Fitting an antibody to a Streptomyces LuxR-family regulator

A surface that mixes arginines, carboxylates, exposed backbone and aliphatic side chains poses a chemical problem: a binder must cover the nonpolar groups while replacing the water it strips from the polar ones. The target here, a LuxR-family regulatory protein from Streptomyces, presented such a surface to an antibody Fv. All structures and outcomes were computed, and none was checked by experiment.

Target: MLRSSEEIKTAIVKLLSQGYDDKVVAKRLGISLRTFQPHLADIMRRIGARNRLHAGYLLRDLDISHEKAVEQQER

Starting antibody: VH: QVQLVQSGAELKKPGSSVKVSCKASGYTFKSYFINWVKQAPGQGLEWIGRILTGNGDTHYNQDFKDKATLTVDKSTNTAYMELSSLRSEDTAVYYCARGGITPGMDWGQGTLVTVSS VL: DIQMTQSPSTLSASVGDRVTITCKASENIDNDVSWYQQKPGKAPKLLIYGASNLQTGVPSRFSGSGSGTDFTLTISSLQPDDFATYYCGQDYKLPYTFGQGTKVEVK

Folding the sequences together gives this model.
């Protein structure tokens, strides 16, 4: 695989937020729809989204990065 | 440096309410949840709920949905938790904590709320 | 709701000991476990996230392992600063839940 699971999930969110449907997103990422769907389901579960519209509402602002604590020092 | 600074200890009578504040600095406030966690004396940790500070969306533990109300003031980078109809069982230290997916990346110092008749 | 069960509840240890704390989830939670350290009168501190990732600034003597339902926090050589209570917590689904805690105390 060219990407980690977390990199795939981040890319899915980015492309969906640009208005592409699932099949187009999967094609752009070079994965099958069968591979795409479990990643999206995992995202939805972990952010507590009740449906896809709610997921979009949450993901507009939420940073879903796993491995990185965002450390910004301005002193 | 991420900081979450909470308001001071409160001594309250049963039936009253309390509003605890959590002022955040050192990170992009709108991009994370603020979680609230209860720790009763000598007890473990219990998640109350969270608020996505960018848009105000909330998720509550069902056990607290009639007890706690979470709000945010984006202009002051401050999250609030109000506890209503206080009872002795609400005596605890209450923490705010920053989280994305992982809750508790950074924690406030805690606010002791004591409910005594 | 997902229950997280820690063992042991209390652990007596000496400086230099290898310490192992376990946490069992009531259902599969992939690797969505964090470990926290709490000292008396202080807030919890994140040590490990995603079962095995060391948080920035945490000493390398701390490590985490496991997946599915069984997870372990290990302190390879206990230091005086490590006497504390430890909690696991899951972020697989809401509501977030924590283990009941493991107090590591001086032998």
């Amino acid at each position: 695989m060219l990407r980690s699971s977390e990199e795939i999930k981040t890319a899915i969110v980015k492309l969906l937020s640009q208005g592409y449907d699932d099949k187009v997103v999967a094609k752009r990422l070079g994965i099958s729809l069968r591979t795409f769907q479990p990643h999206l389901a995992d995202i939805m579960r972990r952010i507590g989204a009740r449906n896809r519209l709610h997921a979009g509402y949450l993901l507009r602002d939420l940073d879903i990065s796993h491995e990185k604590a965002v450390e910004q020092q301005e002193r | 440096q991420v900081q979450l600074v909470q308001s001071g200890a409160e001594l309250k009578k049963p039936g009253s309410s309390v509003k605890v504040s959590c002022k955040a600095s050192g990170y992009t406030f709108k991009s994370y949840f603020i979680n609230w966690v209860k720790q009763a004396p000598g007890q473990g940790l219990e998640w109350i709920g969270r608020i996505l500070t960018g848009n105000g969306d909330t998720h509550y533990n069902q056990d607290f949905k009639d007890k706690a109300t979470l709000t945010v003031d984006k202009s002051t980078n401050t999250a609030y938790m109000e506890l209503s109809s206080l009872r002795s069982e609400d005596t605890a230290v209450y923490y705010c904590a920053r989280g994305g997916i992982t809750p508790g990346m950074d924690w406030g110092q805690g606010t002791l709320v004591t409910v005594s008749s | 709701d997902i229950q997280m069960t820690q063992s042991p509840s209390t652990l007596s240890a000496s400086v230099g000991d290898r310490v192992t704390i376990t946490c069992k989830a009531s259902e599969n939670i992939d690797n969505d476990v964090s470990w926290y350290q709490q000292k008396p009168g202080k807030a919890p501190k994140l040590l490990i996230y995603g079962a095995s990732n060391l948080q920035t600034g945490v000493p390398s003597r701390f490590s985490g392992s496991g997946s599915g339902t069984d997870f372990t926090l290990t302190i390879s050589s206990l230091q005086p600063d490590d006497f504390a209570t430890y909690y696991c917590g899951q972020d697989y689904k809401l509501p977030y839940t924590f283990g009941q805690g493991t107090k590591v105390e001086v032998k």

Numbering is sequential along each chain. Antibody residues are marked heavy or light, and unmarked residues belong to the target. Each design was built on and compared with the baseline, the best design so far.

Design 1. Valine in place of heavy Phe33 came with asparagine for heavy Gly54 and glutamine for light Asp32. The phenylalanine had rested on Leu62, the glycine had grazed Asp61, and the aspartate had formed a salt bridge with Arg46. The design ranked far lower. No reliable pose emerged, so lost packing and lost charge pairing were only possible explanations.

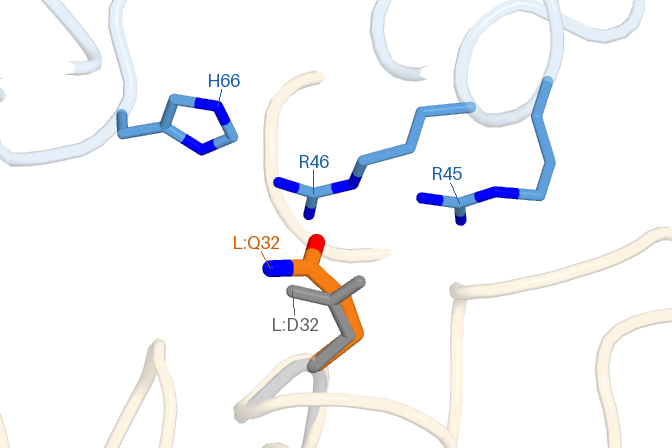
Glutamine (orange) in place of light Asp32 (gray), overlaid on the baseline pose beside target Arg45, Arg46 and His66 (blue). Here and below, any dashes link polar atoms that lie close in one sampled model; the text follows the consensus of the predictions, so the two can differ.

Design 2. Asparagine replaced heavy Arg50, which had hydrogen-bonded to the Ile47 backbone, and glutamine replaced heavy Ile101, which had lain against Arg46 and Ile64. The calculation strongly disfavored the pair and could not place the antibody with confidence. Shortening a hydrogen-bond donor or making a nonpolar contact polar could each have been responsible.

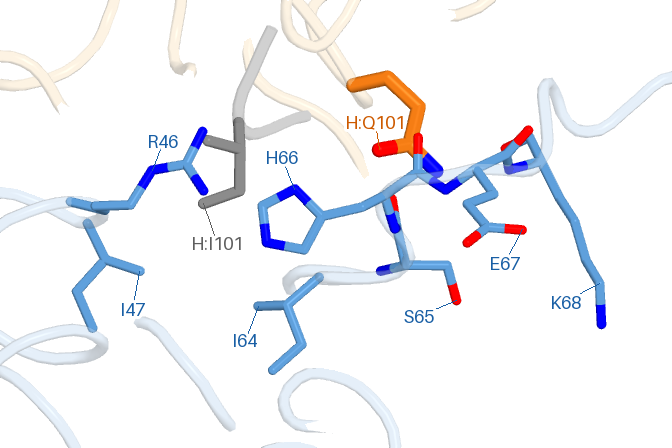
Glutamine in place of heavy Ile101, overlaid on the baseline pose near Arg46, Ile47 and Ile64.

Design 3. The substitutions were serine in place of heavy Asp57 and tyrosine in place of light Asp32, the partner of Arg46. The heavy aspartate had hydrogen-bonded to His54 and touched Tyr57 and Leu58. Predicted binding improved greatly, and this became the baseline. The new tyrosine lay against Asp42 and Arg46 and hydrogen-bonded to Asp42, whereas the serine kept only marginal contact. A neutral ring may have suited these adjacent opposite charges better than a carboxylate, although neither substitution was tested alone.

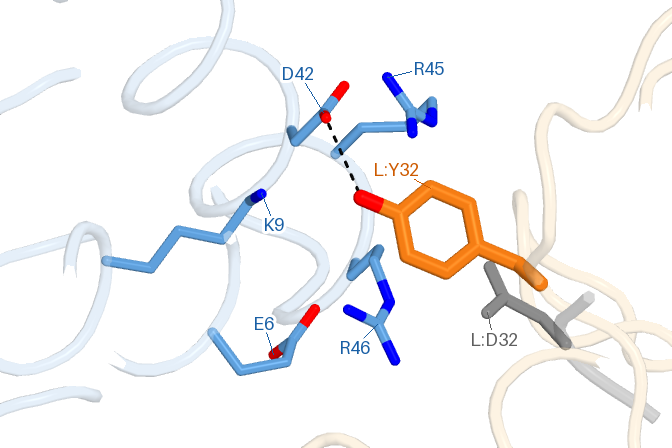
Tyrosine in place of light Asp32, with Asp42, Arg45 and Arg46.

Design 4. Glutamate replaced heavy Ser57, which had skimmed Tyr57 and Leu58, and tyrosine replaced heavy Met105, which had contacted His66. The modelled interaction got stronger, and both were kept. The glutamate hydrogen-bonded to His54 and packed against it and Leu58, plausibly helped by its longer reach. The new tyrosine met Glu67, which also gained a salt bridge from heavy Arg98, so either region could have supplied the benefit.

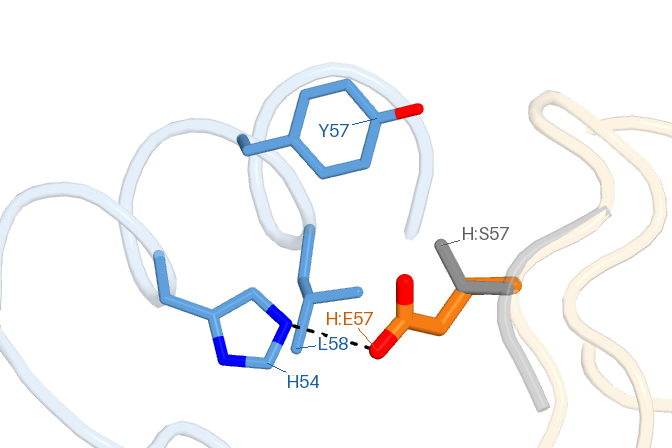
Glutamate in place of heavy Ser57, with His54, Tyr57 and Leu58.

Design 5. Isoleucine in place of heavy Gly100 accompanied phenylalanine in place of light Gln55. The glycine had brushed Leu62 and Asp63, and the glutamine His66 and Glu67. Predicted affinity was much lower. The isoleucine pressed against Leu62, Asp63 and Ile64, the phenylalanine found no lasting partner, and light Asp91 lost its bonds to Arg46. Branched bulk beside the target loop may have disturbed the neighboring contacts.

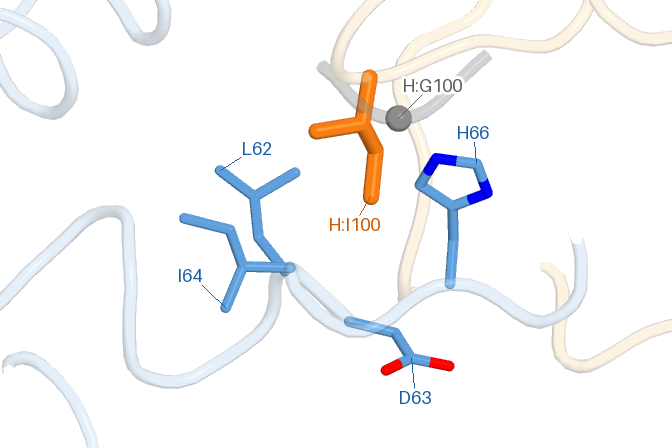
Isoleucine in place of heavy Gly100, with Leu62, Asp63 and Ile64.

Design 6. Leucine replaced heavy Tyr105, which had rested on Glu67, and phenylalanine replaced light Tyr96, at the fringe of Arg46. Predicted binding was essentially unchanged, so the baseline stood. The leucine contacted His66, the phenylalanine stayed peripheral, and the heavy Arg98 salt bridge disappeared. The gain and loss may have offset each other.

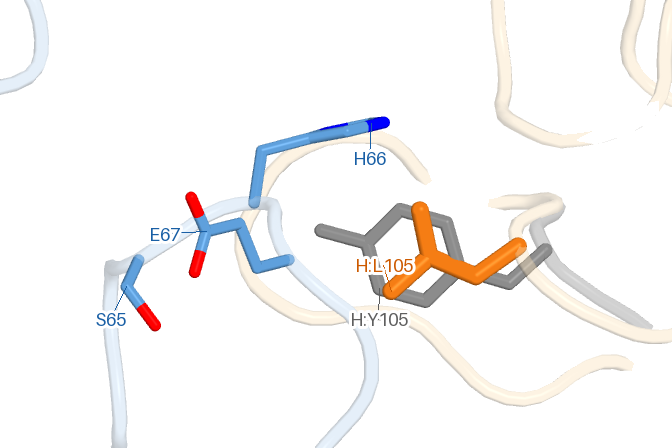
Leucine in place of heavy Tyr105, with Ser65, His66 and Glu67.

Design 7. Serine in place of heavy Arg98 and glutamine in place of heavy Tyr105 altered the partners of Glu67. Valine also replaced light Tyr92, which had held Arg45 through packing and a backbone hydrogen bond. The combination ranked far below the baseline. It yielded no dependable pose, leaving the cause unresolved.

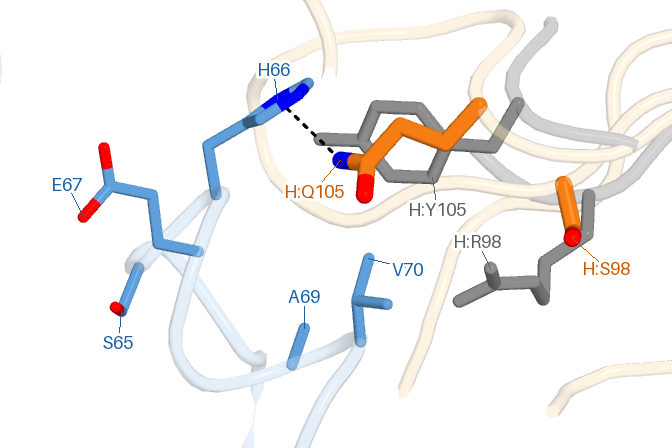
Glutamine for heavy Tyr105 and serine for heavy Arg98, overlaid on the baseline pose near His66, Glu67 and Ala69.

Design 8. Serine replaced heavy Gly100, leucine heavy Ile101, and lysine light Asn53. The glycine had scarcely reached Leu62 and Asp63, the isoleucine had packed against Arg46 and Ile64, and the asparagine had lacked a stable partner. The calculation favored the set, which became the baseline. The serine hydrogen-bonded to the Asp63 backbone, the leucine preserved the packing, and the lysine formed a salt bridge with Glu6. Adding polar bonds without sacrificing nonpolar contact probably helped.

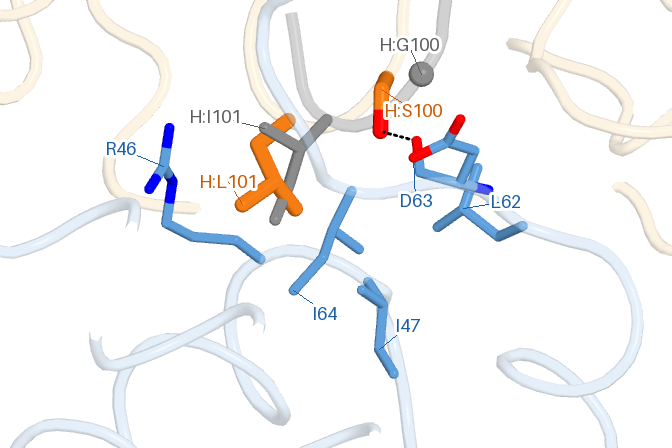
Leucine for heavy Ile101 and serine for heavy Gly100, with Arg46, Asp63 and Ile64.

Design 9. Tyrosine was tried in place of heavy Thr28, which had grazed Ala69, and methionine in place of light Tyr96, by now out of steady contact. The ranking hardly moved, and neither was retained. Neither new side chain engaged the target, suggesting peripheral positions. Elsewhere, new contacts with Asp61 may have balanced the loss of the Glu6 salt bridge.

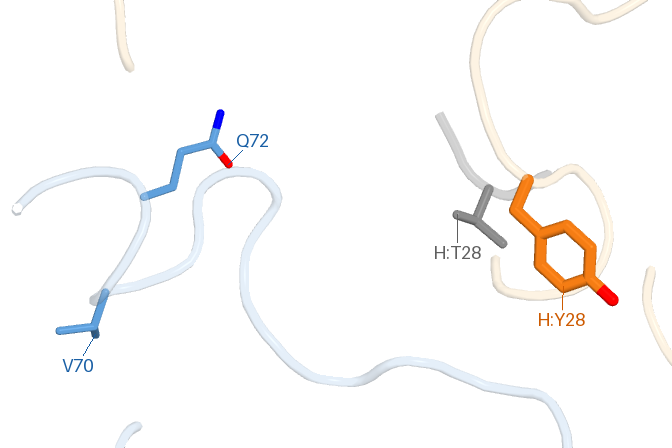
Tyrosine in place of heavy Thr28, with Val70 and Gln72.

Design 10. Isoleucine replaced heavy Tyr27, which had covered Ala69, and tyrosine replaced heavy His59, which had brushed Ile47 and Gly48. The modelled interaction became much weaker. The isoleucine lost touch with the target, and the new tyrosine only skimmed Gly48. Packing on Leu62 and Asp63 also diminished, hinting at an indirect effect on the antibody's loops.

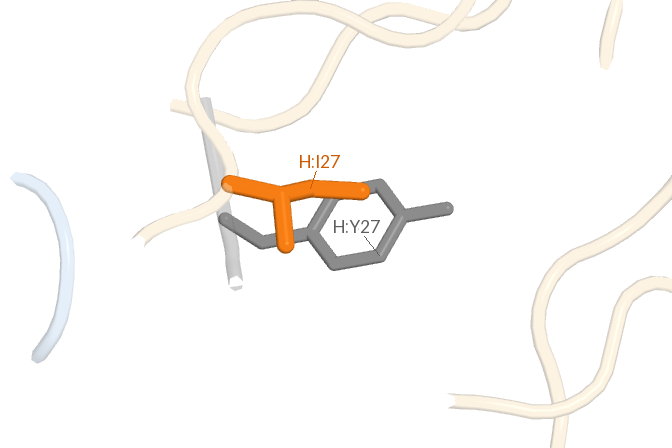
Isoleucine in place of heavy Tyr27, with the baseline antibody overlaid on the new pose and no target residue near enough to draw.

Design 11. Aspartate in place of heavy Tyr27, the neighbor of Ala69, was paired with arginine in place of heavy Ser100, which had bonded to the Asp63 backbone. Predicted binding was reduced. The arginine gained a salt bridge with Asp63 and hydrogen bonds along His66 to Lys68, but the aspartate made no steady contact. Aromatic packing on Asp63, His66 and Ala69 was lost, which may have outweighed the new bonds.

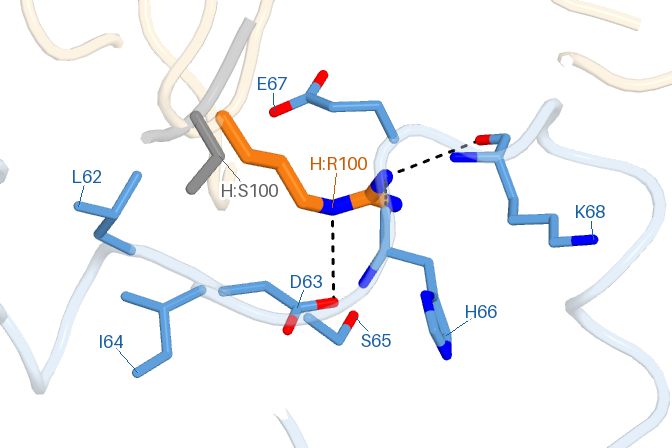
Arginine in place of heavy Ser100, with the target loop from Leu62 to Lys68.

Design 12. Glycine replaced heavy Ser31, lysine heavy Thr102, and asparagine light Tyr92. The serine had bonded backbone to backbone with Asp63, the threonine had grazed Arg46 and His66, and the tyrosine had held Arg45. This design ranked lower. The backbone bonds survived, and the asparagine exchanged ring packing for a hydrogen bond to Arg45. The lysine paired with Glu67 but approached Arg46, so charge repulsion and lost packing were both plausible costs.

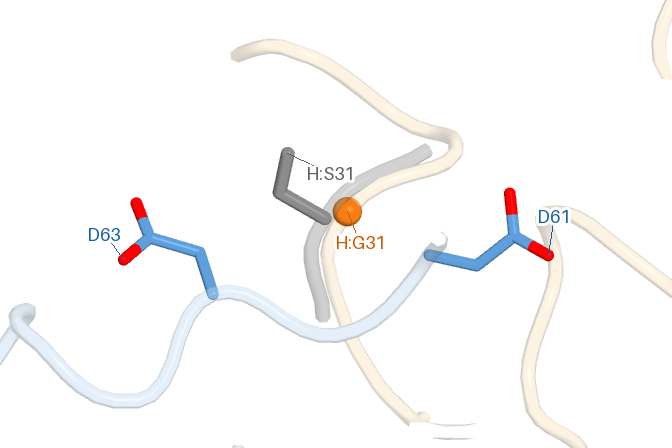
Glycine in place of heavy Ser31, with Asp61 and Asp63.

Design 13. Isoleucine in place of heavy Ser100 came with leucine for light Asp30 and tryptophan for light Tyr32. The serine had bonded to Asp63, the aspartate had sat near the like-charged Asp42, and the tyrosine had spanned Asp42 and Arg46. Predicted affinity fell sharply. In a shifted pose, the tryptophan reproduced the tyrosine's contacts and the leucine merely brushed Arg45. The isoleucine again pressed against Leu62 to Ile64, making crowding a suspect, as in design 5.

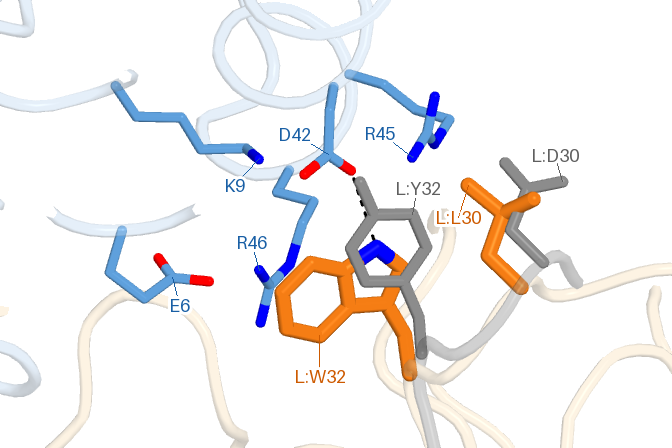
Tryptophan for light Tyr32 and leucine for light Asp30, with Asp42, Arg45 and Arg46.

Design 14. Serine replaced heavy Gly26, which had skimmed Ala69 to Glu71, and phenylalanine replaced heavy Tyr105, which in this baseline lay against His66. The pair was heavily disfavored by the calculation. Neither new residue held a contact, the pose moved, and heavy Phe33 and Leu52 came off Leu62. Because leucine had been tolerated at heavy position 105, the loss of glycine's flexibility may have mattered more than the missing hydroxyl.

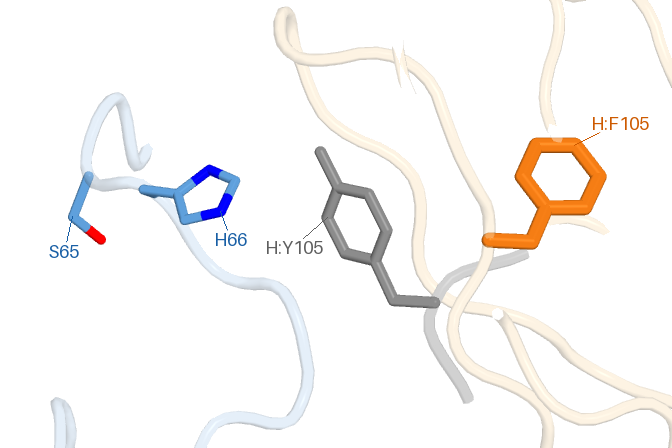
Phenylalanine in place of heavy Tyr105, with Ser65 and His66.

Design 15. Tryptophan replaced heavy Tyr32, aspartate heavy Asn55, and asparagine heavy Arg98. The original residues had, respectively, hydrogen-bonded to and covered Asp63, rested on Tyr57, and grazed Lys68 and Ala69. Predicted binding was greatly reduced. The antibody shifted, leaving the new residues with faint contact or none. Possibly the larger ring fitted poorly at Asp63, or the added carboxylate was unwelcome near an acidic stretch.

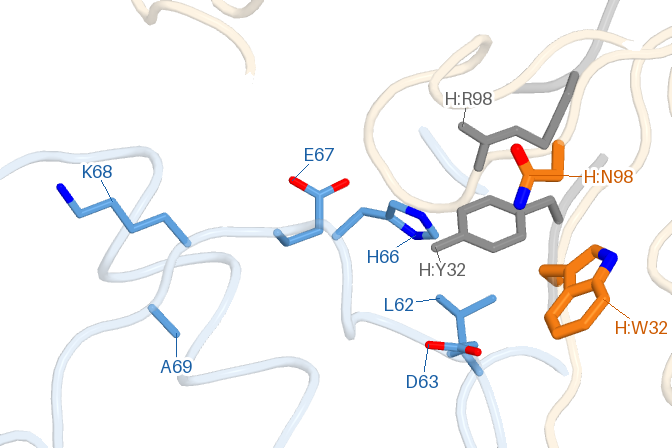
Tryptophan for heavy Tyr32 and asparagine for heavy Arg98, with Leu62, Asp63, Lys68 and Ala69.

Design 16. Methionine in place of heavy Glu57 was combined with leucine for light Tyr49 and arginine for light Lys53. The glutamate had bonded to His54, the framework tyrosine had touched His66, and the lysine had paired with Glu6. The modelled interaction got weaker. In an altered pose, the methionine packed against His54 without a hydrogen bond, the leucine missed His66, and the arginine turned to Glu67 and Glu71. The new contacts apparently did not repay those lost.

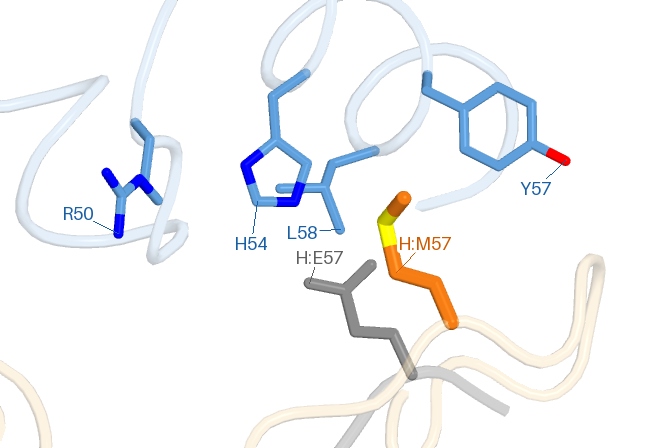
Methionine in place of heavy Glu57, with His54, Tyr57 and Leu58.

Design 8 was the best overall, ranking far above the start with a confidently predicted interface. It carried heavy Glu57, Ser100, Leu101 and Tyr105, together with light Tyr32 and Lys53.

Final antibody: VH: QVQLVQSGAELKKPGSSVKVSCKASGYTFKSYFINWVKQAPGQGLEWIGRILTGNGETHYNQDFKDKATLTVDKSTNTAYMELSSLRSEDTAVYYCARGSLTPGYDWGQGTLVTVSS VL: DIQMTQSPSTLSASVGDRVTITCKASENIDNYVSWYQQKPGKAPKLLIYGASKLQTGVPSRFSGSGSGTDFTLTISSLQPDDFATYYCGQDYKLPYTFGQGTKVEVK

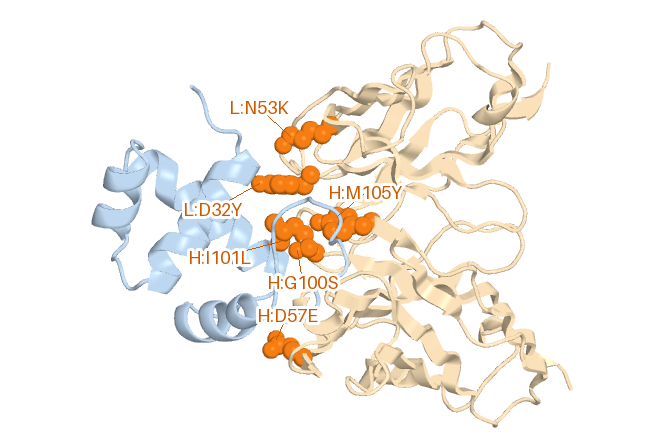
The whole final complex, with the target pale blue, the antibody pale orange and the substituted side chains as orange spheres.

Since substitutions always came in groups, the preferences at single positions remained inferences. Around Asp42, Arg45 and Arg46, the predictions favored tyrosines at light positions 32 and 92, with light Asp91 as a countercharge and an aliphatic residue at heavy 101. Heavy Phe33 and Leu52 supplied nonpolar cover for the Leu58 and Leu62 patch, flanked by heavy Glu57 reaching to His54 and heavy Lys30 pairing with Asp61. Exposed target backbone suited hydrogen-bond donors, a long arginine at heavy 50 and a small serine at heavy 100, while heavy Tyr32 held Asp63. The predictions disfavored designs that put bulk at heavy 100, brought a lysine close to Arg46, or gave up heavy Gly26 or Tyr27. Overall, they favored adding polar bonds where the existing packing stayed intact.